# Designing a minibinder for a DUF86 protein

The target is a DUF86 domain-containing protein from Brachybacterium.

Target sequence: MTDDRPSLDELRSALDEIIAQVDYIRAHGGGAFCAPDVKSQVLQSAACHLIIQFQAVLEDLPAGFPATNADLPFVAVRGMRNRLAHGYGDVDSVLLWNTLDEDLPIFIAELKRRLG

Starting binder: NEEKKKKRLKAEKELKKFLQEYRKLLRKKFTGKKAKVILATAGLFLTQAYLRIKPGDSADVIEKIKKQVEKDLDKFEEWAKKMLAAGKKGDDDD

Predicted structure:
Amino acid sequence: MTDDRPSLDELRSALDEIIAQVDYIRAHGGGAFCAPDVKSQVLQSAACHLIIQFQAVLEDLPAGFPATNADLPFVAVRGMRNRLAHGYGDVDSVLLWNTLDEDLPIFIAELKRRLG
Amino acid sequence: NEEKKKKRLKAEKELKKFLQEYRKLLRKKFTGKKAKVILATAGLFLTQAYLRIKPGDSADVIEKIKKQVEKDLDKFEEWAKKMLAAGKKGDDDD
């Protein structure tokens, strides 16, 4: 019941940890990420976990921040977390790759900029 | 039955193709530094839209999802054009 919300610096550090892991996955390339083998399954599972972890960080943002930054895709990320947390196996690998390779890095960078 | 399964697979493939092709069109329409955030926002919406499909959804349900996505994207493009026009006279990024 005390304040358990992380500081802005702790939020930035959590985002940096997520980006470091996203960058590690990206370094393998889209081909390896989307291949029909066990290595790609591990990378895709890690990518799903990072999206879930990212949503947890978004839930720790200062009260009102999502409402005052409604142009950012908070609802879409929450929707993705909800589907991924159920463990459905038929996530399209190309769409998941685009999320990690393009969309998340840009969103996280803009989020960090707006946090000041 | 086999006819329902075939119709579902076709609807799912059509939605996926639509989403991938639409992302390419957006990259042509929205360029520049401020477009990066707009395009990332669109990409997350498109990925989330595909994830709405549940196991067992019929072709009709998938088609309804596609039509709702089309409406959402029309509104998104109107918003994006306004955001770029309003910010065109703004400062460079920091």
């Amino acid at each position: 019941m005390t304040d358990d919300r992380p500081s802005l610096d702790e939020l930035r550090s959590a985002l940096d940890e997520i980006i470091a892991q996203v960058d590690y996955i990206r370094a393998h390339g889209g081909g390896a990420f989307c291949a029909p083998d066990v290595k790609s399954q591990v990378l895709q599972s890690a990518a799903c976990h990072l999206i879930i972890q990212f949503q947890a960080v978004l839930e720790d943002l200062p009260a009102g921040f999502p409402a005052t930054n409604a142009d950012l895709p908070f609802v879409a990320v929450r929707g993705m977390r909800n589907r991924l947390a159920h463990g459905y196996g038929d996530v399209d690998s190309v769409l998941l790759w685009n999320t990690l390779d393009e969309d998340l890095p840009i969103f996280i960078a803009e989020l960090k900029r707006r946090l000041g | 039955n086999e006819e329902k399964k075939k119709k579902r697979l076709k609807a799912e493939k059509e939605l996926k193709k639509f989403l991938q092709e639409y992302r390419k069109l957006l990259r042509k329409k929205f360029t520049g530094k401020k477009a990066k955030v707009i395009l990332a926002t669109a990409g997350l919406f498109l990925t989330q839209a595909y994830l709405r499909i549940k196991p067992g959804d019929s072709a009709d349900v998938i088609e309804k999802i596609k039509k709702q996505v089309e409406k959402d994207l029309d509104k998104f493009e109107e918003w994006a054009k306004k955001m770029l026009a309003a910010g065109k006279k703004g400062d460079d990024d920091d």

None of these binders has been made or assayed, so all structures and effects on binding are predictions.

## Helix 2 and the loop after it

Problem: Binder Y50 rests on target D92 and L95. What does Y50W do?

Solution: The predicted effect is neutral, and the starting sequence remains the working design. Tryptophan adds contact with target V91 and a hydrogen bond to the D90 backbone, for no evident gain.

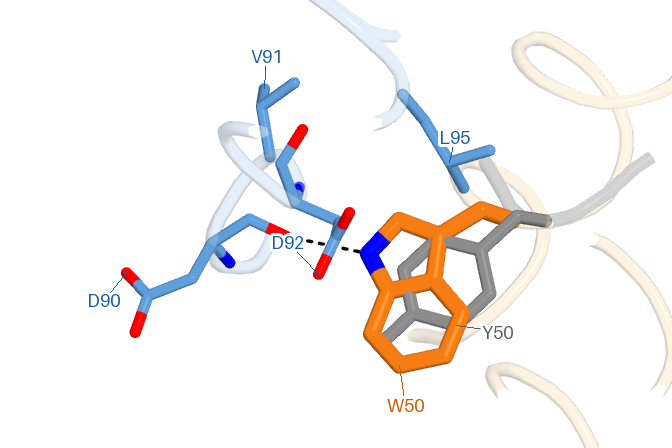
Y50W beside target D90, V91, D92 and L95, with the old side chain gray, the new one orange and the target's residues blue. Each close-up shows one of several predicted models, with close polar atoms joined by dashes; the discussion ignores those that don't recur across predictions.

Problem: Binder A40 sits against target D103 and I106. What follows from A40L?

Solution: The predicted effect is negative, so alanine stays. Leucine also reaches target P73 and F107, but binder T47 loses its hydrogen bond to target T99. The extra bulk may shift the helix.

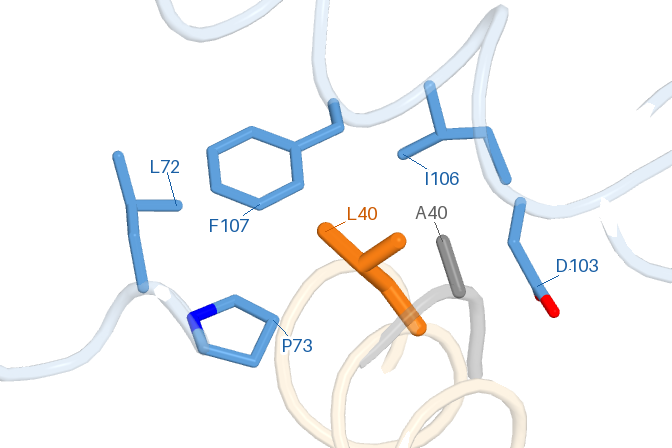
A40L among target L72, P73, D103, I106 and F107.

Problem: Binder L51 packs against target M80, R83 and V91, while I53 only grazes R83. How does L51A+I53L fare?

Solution: It has a strongly negative predicted effect and is dropped. A51 touches only target R83, without leucine's backbone hydrogen bond, and L53 finds no lasting partner. Lost hydrophobic packing is a likely cause, though the mutations are not separated.

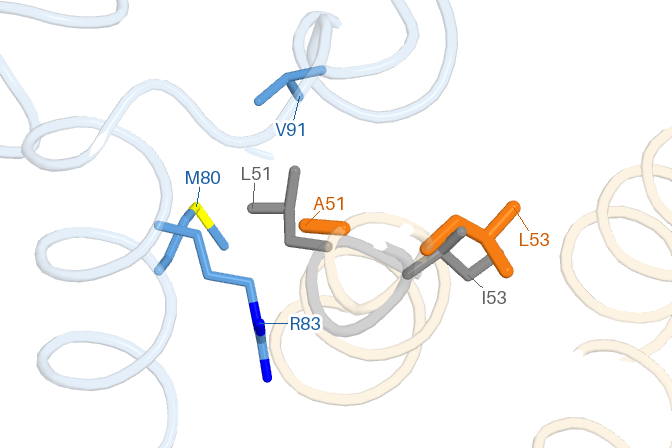
L51A+I53L with target M80, R83 and V91.

Problem: What if that same leucine alone changes, in L51Q?

Solution: The predicted effect is negative, and leucine is retained. Glutamine keeps the contacts with target M80 and R83 but loses V91, suggesting that this pocket prefers a nonpolar side chain.

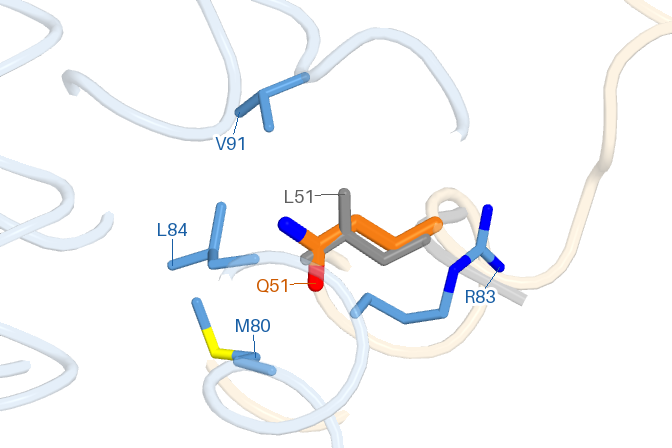
L51Q near target M80, R83, L84 and V91.

Problem: Binder L46 has no steady partner on the target, and R52 just brushes target R83. What about L46M+R52M?

Solution: The predicted effect is positive, and this becomes the working design. Neither methionine makes a lasting contact, so contacts do not explain the gain. Removing a positive charge near target R83 may help.

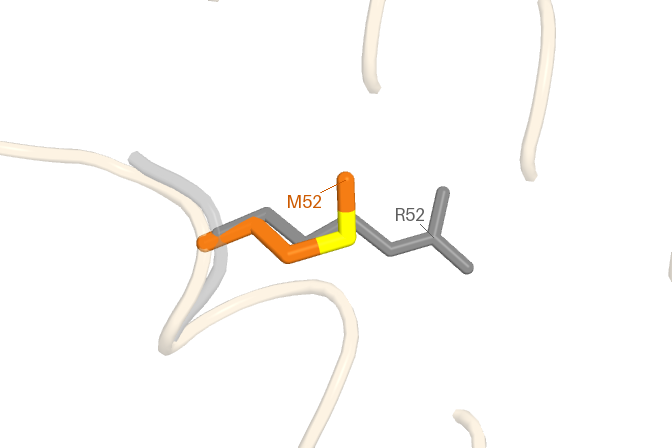
R52M, with no target residue close enough to draw.

## The faces of helices 1 and 2

Problem: Binder R27 forms a salt bridge with target E102, A40 meets D103 and I106, and Q20 and F45 skim V94 and A76. What comes of Q20E+R27K+A40E+F45R?

Solution: The predicted effect is strongly negative, and the set is discarded. The binder has no reliable placement. One suspect is E40, an acid introduced beside target D103.

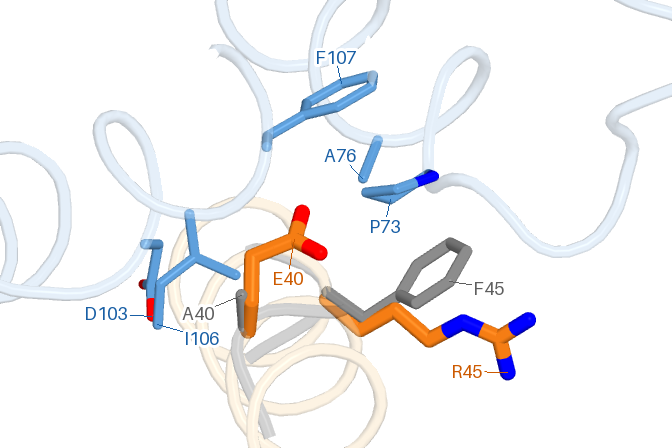
A40E+F45R with target P73, A76, D103, I106 and F107.

Problem: Binder K16 pairs with target D92, Q20 skims V94, K36 leans on I106, and L44 nestles among P73, M80, D103 and F107. What does K16D+Q20K+K36L+L44D do?

Solution: This round is also rejected, with a large negative predicted effect. No convincing complex emerges. Plausibly D16 repels target D92 and D44 is costly to bury in a mostly hydrophobic pocket.

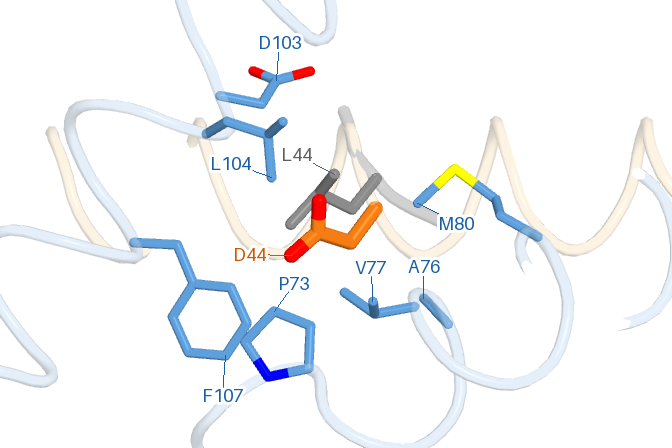
L44D laid onto the earlier design's pose, near target P73, M80, D103 and F107.

Problem: Binder A40 lies against target D103 and I106, with F45 at the edge of A76. How does A40P+F45Y turn out?

Solution: The predicted effect is strongly negative, and neither is kept. Both positions retain their partners, but elsewhere contacts rearrange, and binder V37 leaves target E110 while Q48 leaves A76. Proline may distort helix 2.

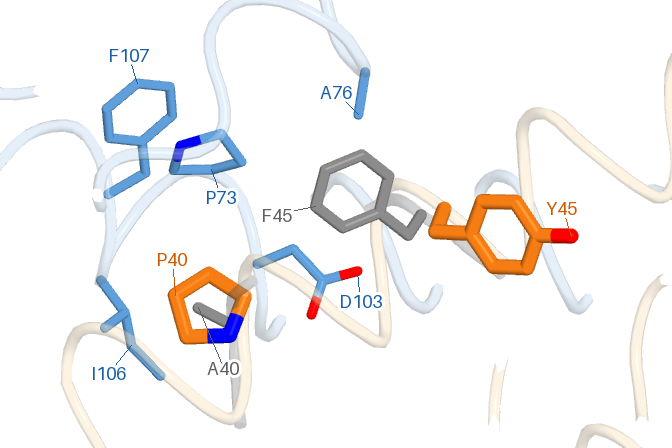
A40P+F45Y beside target P73, A76, D103, I106 and F107.

Problem: Binder K16 and K36 touch target D92 and I106, respectively. What happens with K16P+K36E?

Solution: Both lysines stay, because the predicted effect is very negative. The binding position becomes uncertain. Proline removes a salt bridge and may disrupt helix 1, while glutamate brings negative charge toward an acidic surface.

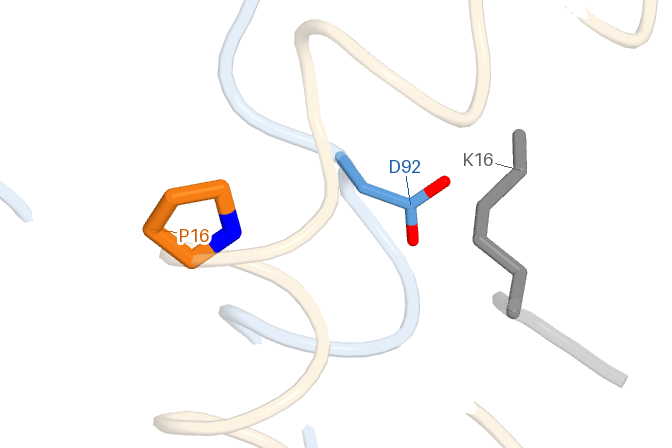
K16P laid onto the earlier design's pose, beside target D92.

Problem: Binder R23 forms salt bridges with target E102 and D103, and L39 grazes D103. What is the effect of R23A+L39M?

Solution: It is predicted to be strongly negative, and the pair is dropped. No dependable docking remains. Losing arginine's salt bridges is the likelier cause, though L39M is not tried alone.

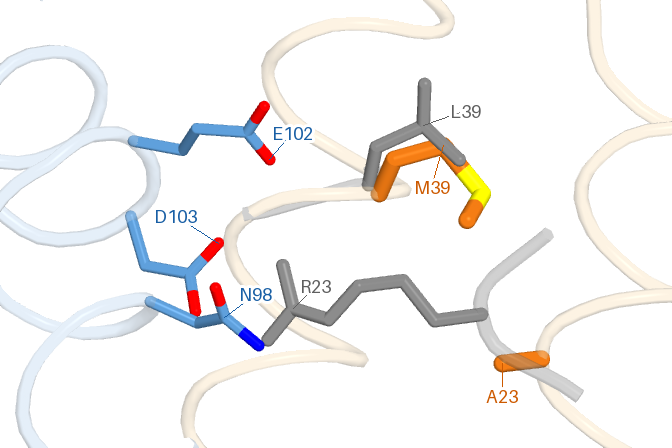
R23A+L39M with target N98, E102 and D103.

Problem: Binder R27 pairs with target E102, V37 touches E110, A40 meets D103 and I106, and L44 sits in the P73 and F107 pocket. What about R27Y+V37P+A40E+L44M?

Solution: The predicted effect is strongly negative, leaving the working design unchanged. The model cannot place this binder with confidence. A lost salt bridge, a helical proline and an acid beside target D103 could each contribute.

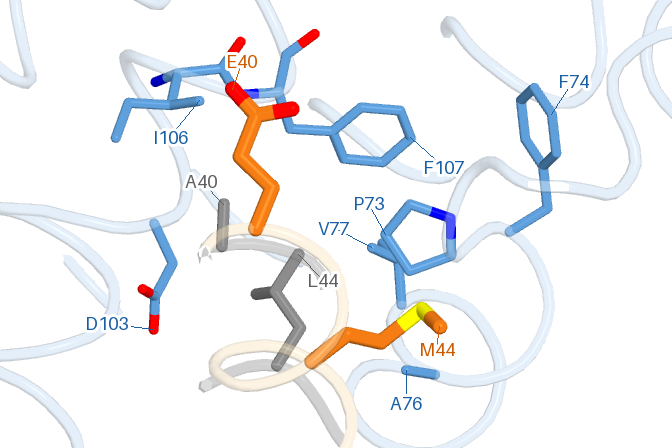
L44M+A40E laid onto the earlier design's pose, near target P73, V77, D103, I106 and F107.

## The central pocket and its rim

Problem: Binder Q20 makes only glancing contact with target V94. What does Q20L do?

Solution: Its predicted effect is positive, and it joins the working design. Leucine packs against target V94 and L95, probably covering this hydrophobic patch better than a polar amide can. Binder T47 also gains a hydrogen bond to the target's L95 backbone.

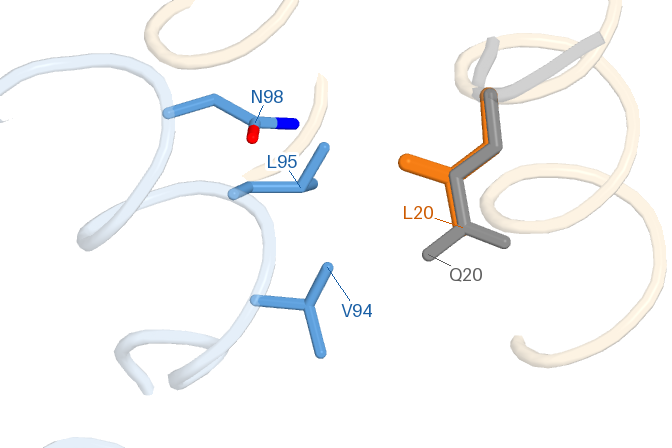
Q20L beside target V94, L95 and N98.

Problem: Binder L44 contacts target P73, M80, D103 and F107. How does L44F fare?

Solution: The predicted effect is negative, so the round is not carried forward. The ring also reaches target V77, T99 and L104, while binder L51 loses its backbone hydrogen bond to target R83. In this setting, the larger side chain may cost more in fit than it gains in packing.

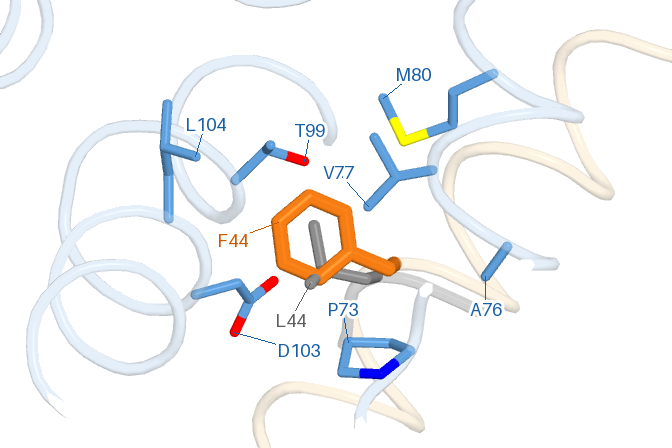
L44F among target P73, V77, M80, T99, D103 and L104.

Problem: Binder K16, R23 and R27 form salt bridges with target D92, E102 and D103, and V37 touches E110. What follows from K16Q+R23K+R27L+V37E?

Solution: A large negative effect is predicted, and the set is abandoned. The binder finds no trustworthy position, probably because it loses positive charge and gains an acid facing target E110.

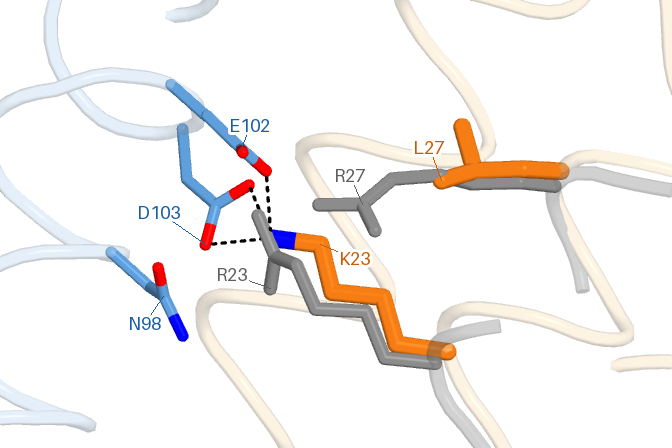
R23K+R27L near target N98, E102 and D103.

Problem: Binder G43 lightly touches target D103, and P55 skims R83 and D90. What comes of G43S+P55L?

Solution: The pair is set aside, its predicted effect being negative. Serine hydrogen-bonds to target D103, and L55 has no steady partner. However, binder L44 loses target F107, and T47 loses its bonds to target L95 and T99. Even a small addition at position 43 may crowd the helix, though P55L could share the blame.

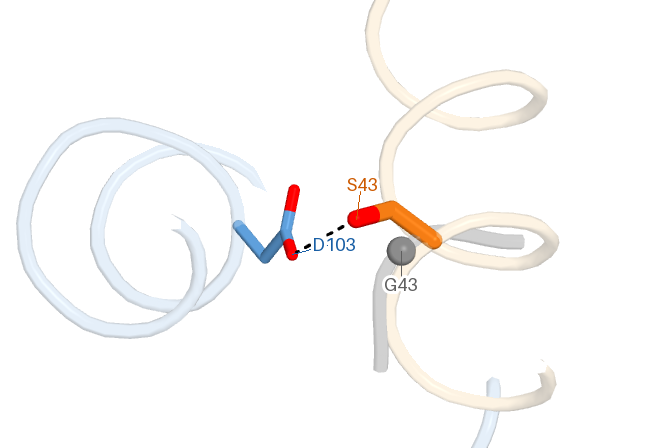
G43S beside target D103.

Problem: Binder Q48 lies across target A76, G79 and M80. What does Q48H change?

Solution: The predicted effect is neutral, and glutamine stays. Histidine covers the same residues. Binder T47 loses its bond to the target's L95 backbone, apparently at little cost.

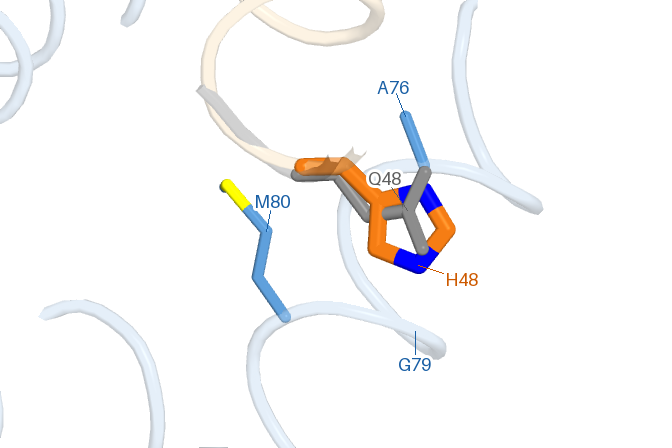
Q48H against target A76, G79 and M80.

Problem: Binder R8 has no lasting contact with the target. What about R8H?

Solution: The predicted effect is again neutral, and R8 remains. Histidine likewise finds no partner, which probably explains the result.

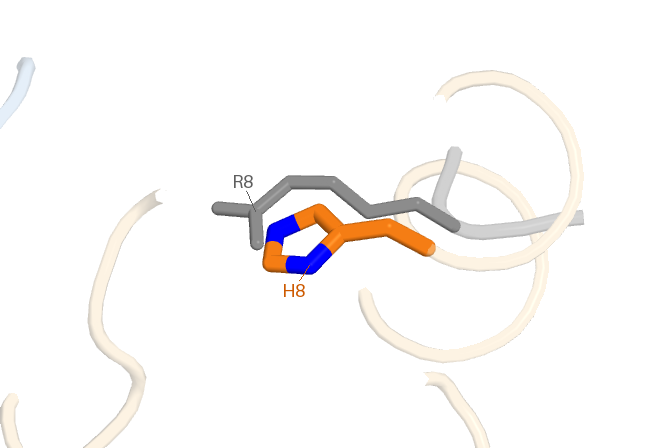
R8H, with no target residue near enough to draw.

Problem: Binder E12 has no steady partner, R27 pairs with target E102, L44 sits in the P73 and F107 pocket, and Q48 covers A76, G79 and M80. What does E12K+R27K+L44F+Q48D do?

Solution: The predicted effect is positive, and all four enter the working design. K12 forms a salt bridge with target D90, and K27 preserves the one with E102. D48 pairs with target R83 and hydrogen-bonds to the M80 backbone. F44 reaches target V77, T99 and L104 but leaves M80, and binder L51 again loses its backbone bond. Since L44F alone was unfavorable, the new charge pairs may offset or accommodate the ring, but no single mutation can be credited.

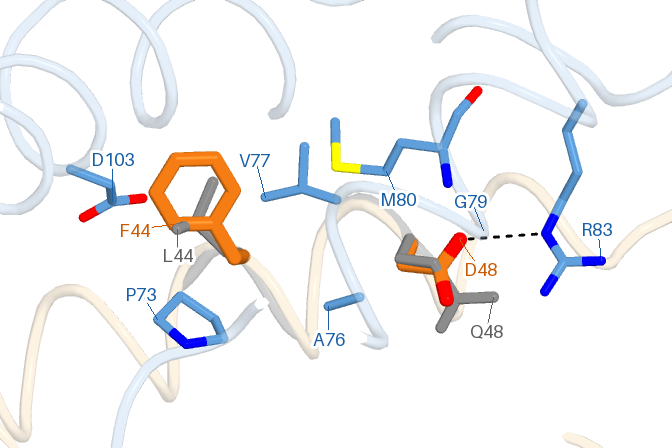
L44F+Q48D among target P73, A76, V77, M80, R83 and D103.

Problem: Binder L20 covers target V94 and L95, R23 pairs with E102 and D103, V37 touches E110, and L51 packs against M80, R83, L84 and V91. How does L20K+R23Q+V37R+L51I fare?

Solution: The predicted effect is strongly negative, and none is kept. No reliable complex is modelled. Placing a charge on the hydrophobic patch and removing R23's salt bridges are both plausible causes.

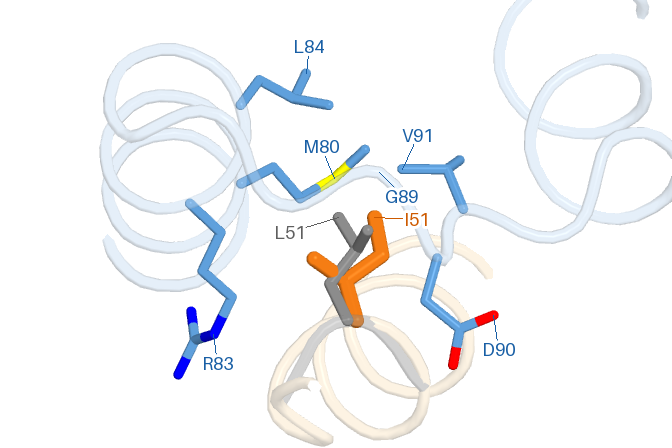
L51I near target M80, R83, L84 and V91.

## The whole interface

The best design carries E12K+Q20L+R27K+L44F+L46M+Q48D+R52M. It has a confidently modelled interface and is predicted to be far better than the start.

Final binder: NEEKKKKRLKAKKELKKFLLEYRKLLKKKFTGKKAKVILATAGFFMTDAYLMIKPGDSADVIEKIKKQVEKDLDKFEEWAKKMLAAGKKGDDDD

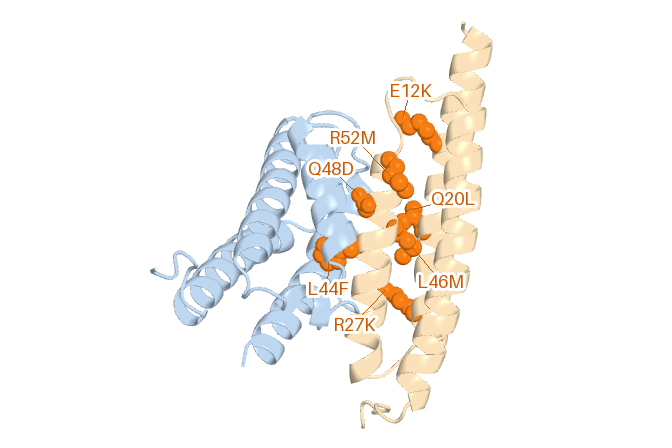
The final complex, with the target pale blue, the binder pale orange and side chains that differ from the start as orange spheres.

The predictions favor a hydrophobic center bordered by complementary charges. On the binder, leucine suits position 20, over target V94 and L95, and position 51, against target M80 and V91. Position 44 calls for a hydrophobic side chain, with phenylalanine favored only alongside other mutations. Small residues at 40 and 43 appear to let helix 2 sit close, with T47 hydrogen-bonding to target T99.

Along helix 1, the favored pattern is positive charge: binder R8 and K12 facing target D90, K16 facing D92, R23 facing E102 and D103, and K27 facing E102. An acid at binder position 48 complements target R83.

The predictions argue against prolines within these helices, acids facing the target's acidic patches, polar residues in its hydrophobic pockets, and extra bulk that disturbs neighboring hydrogen bonds, although several of these warnings rest on mutations tried only in combination.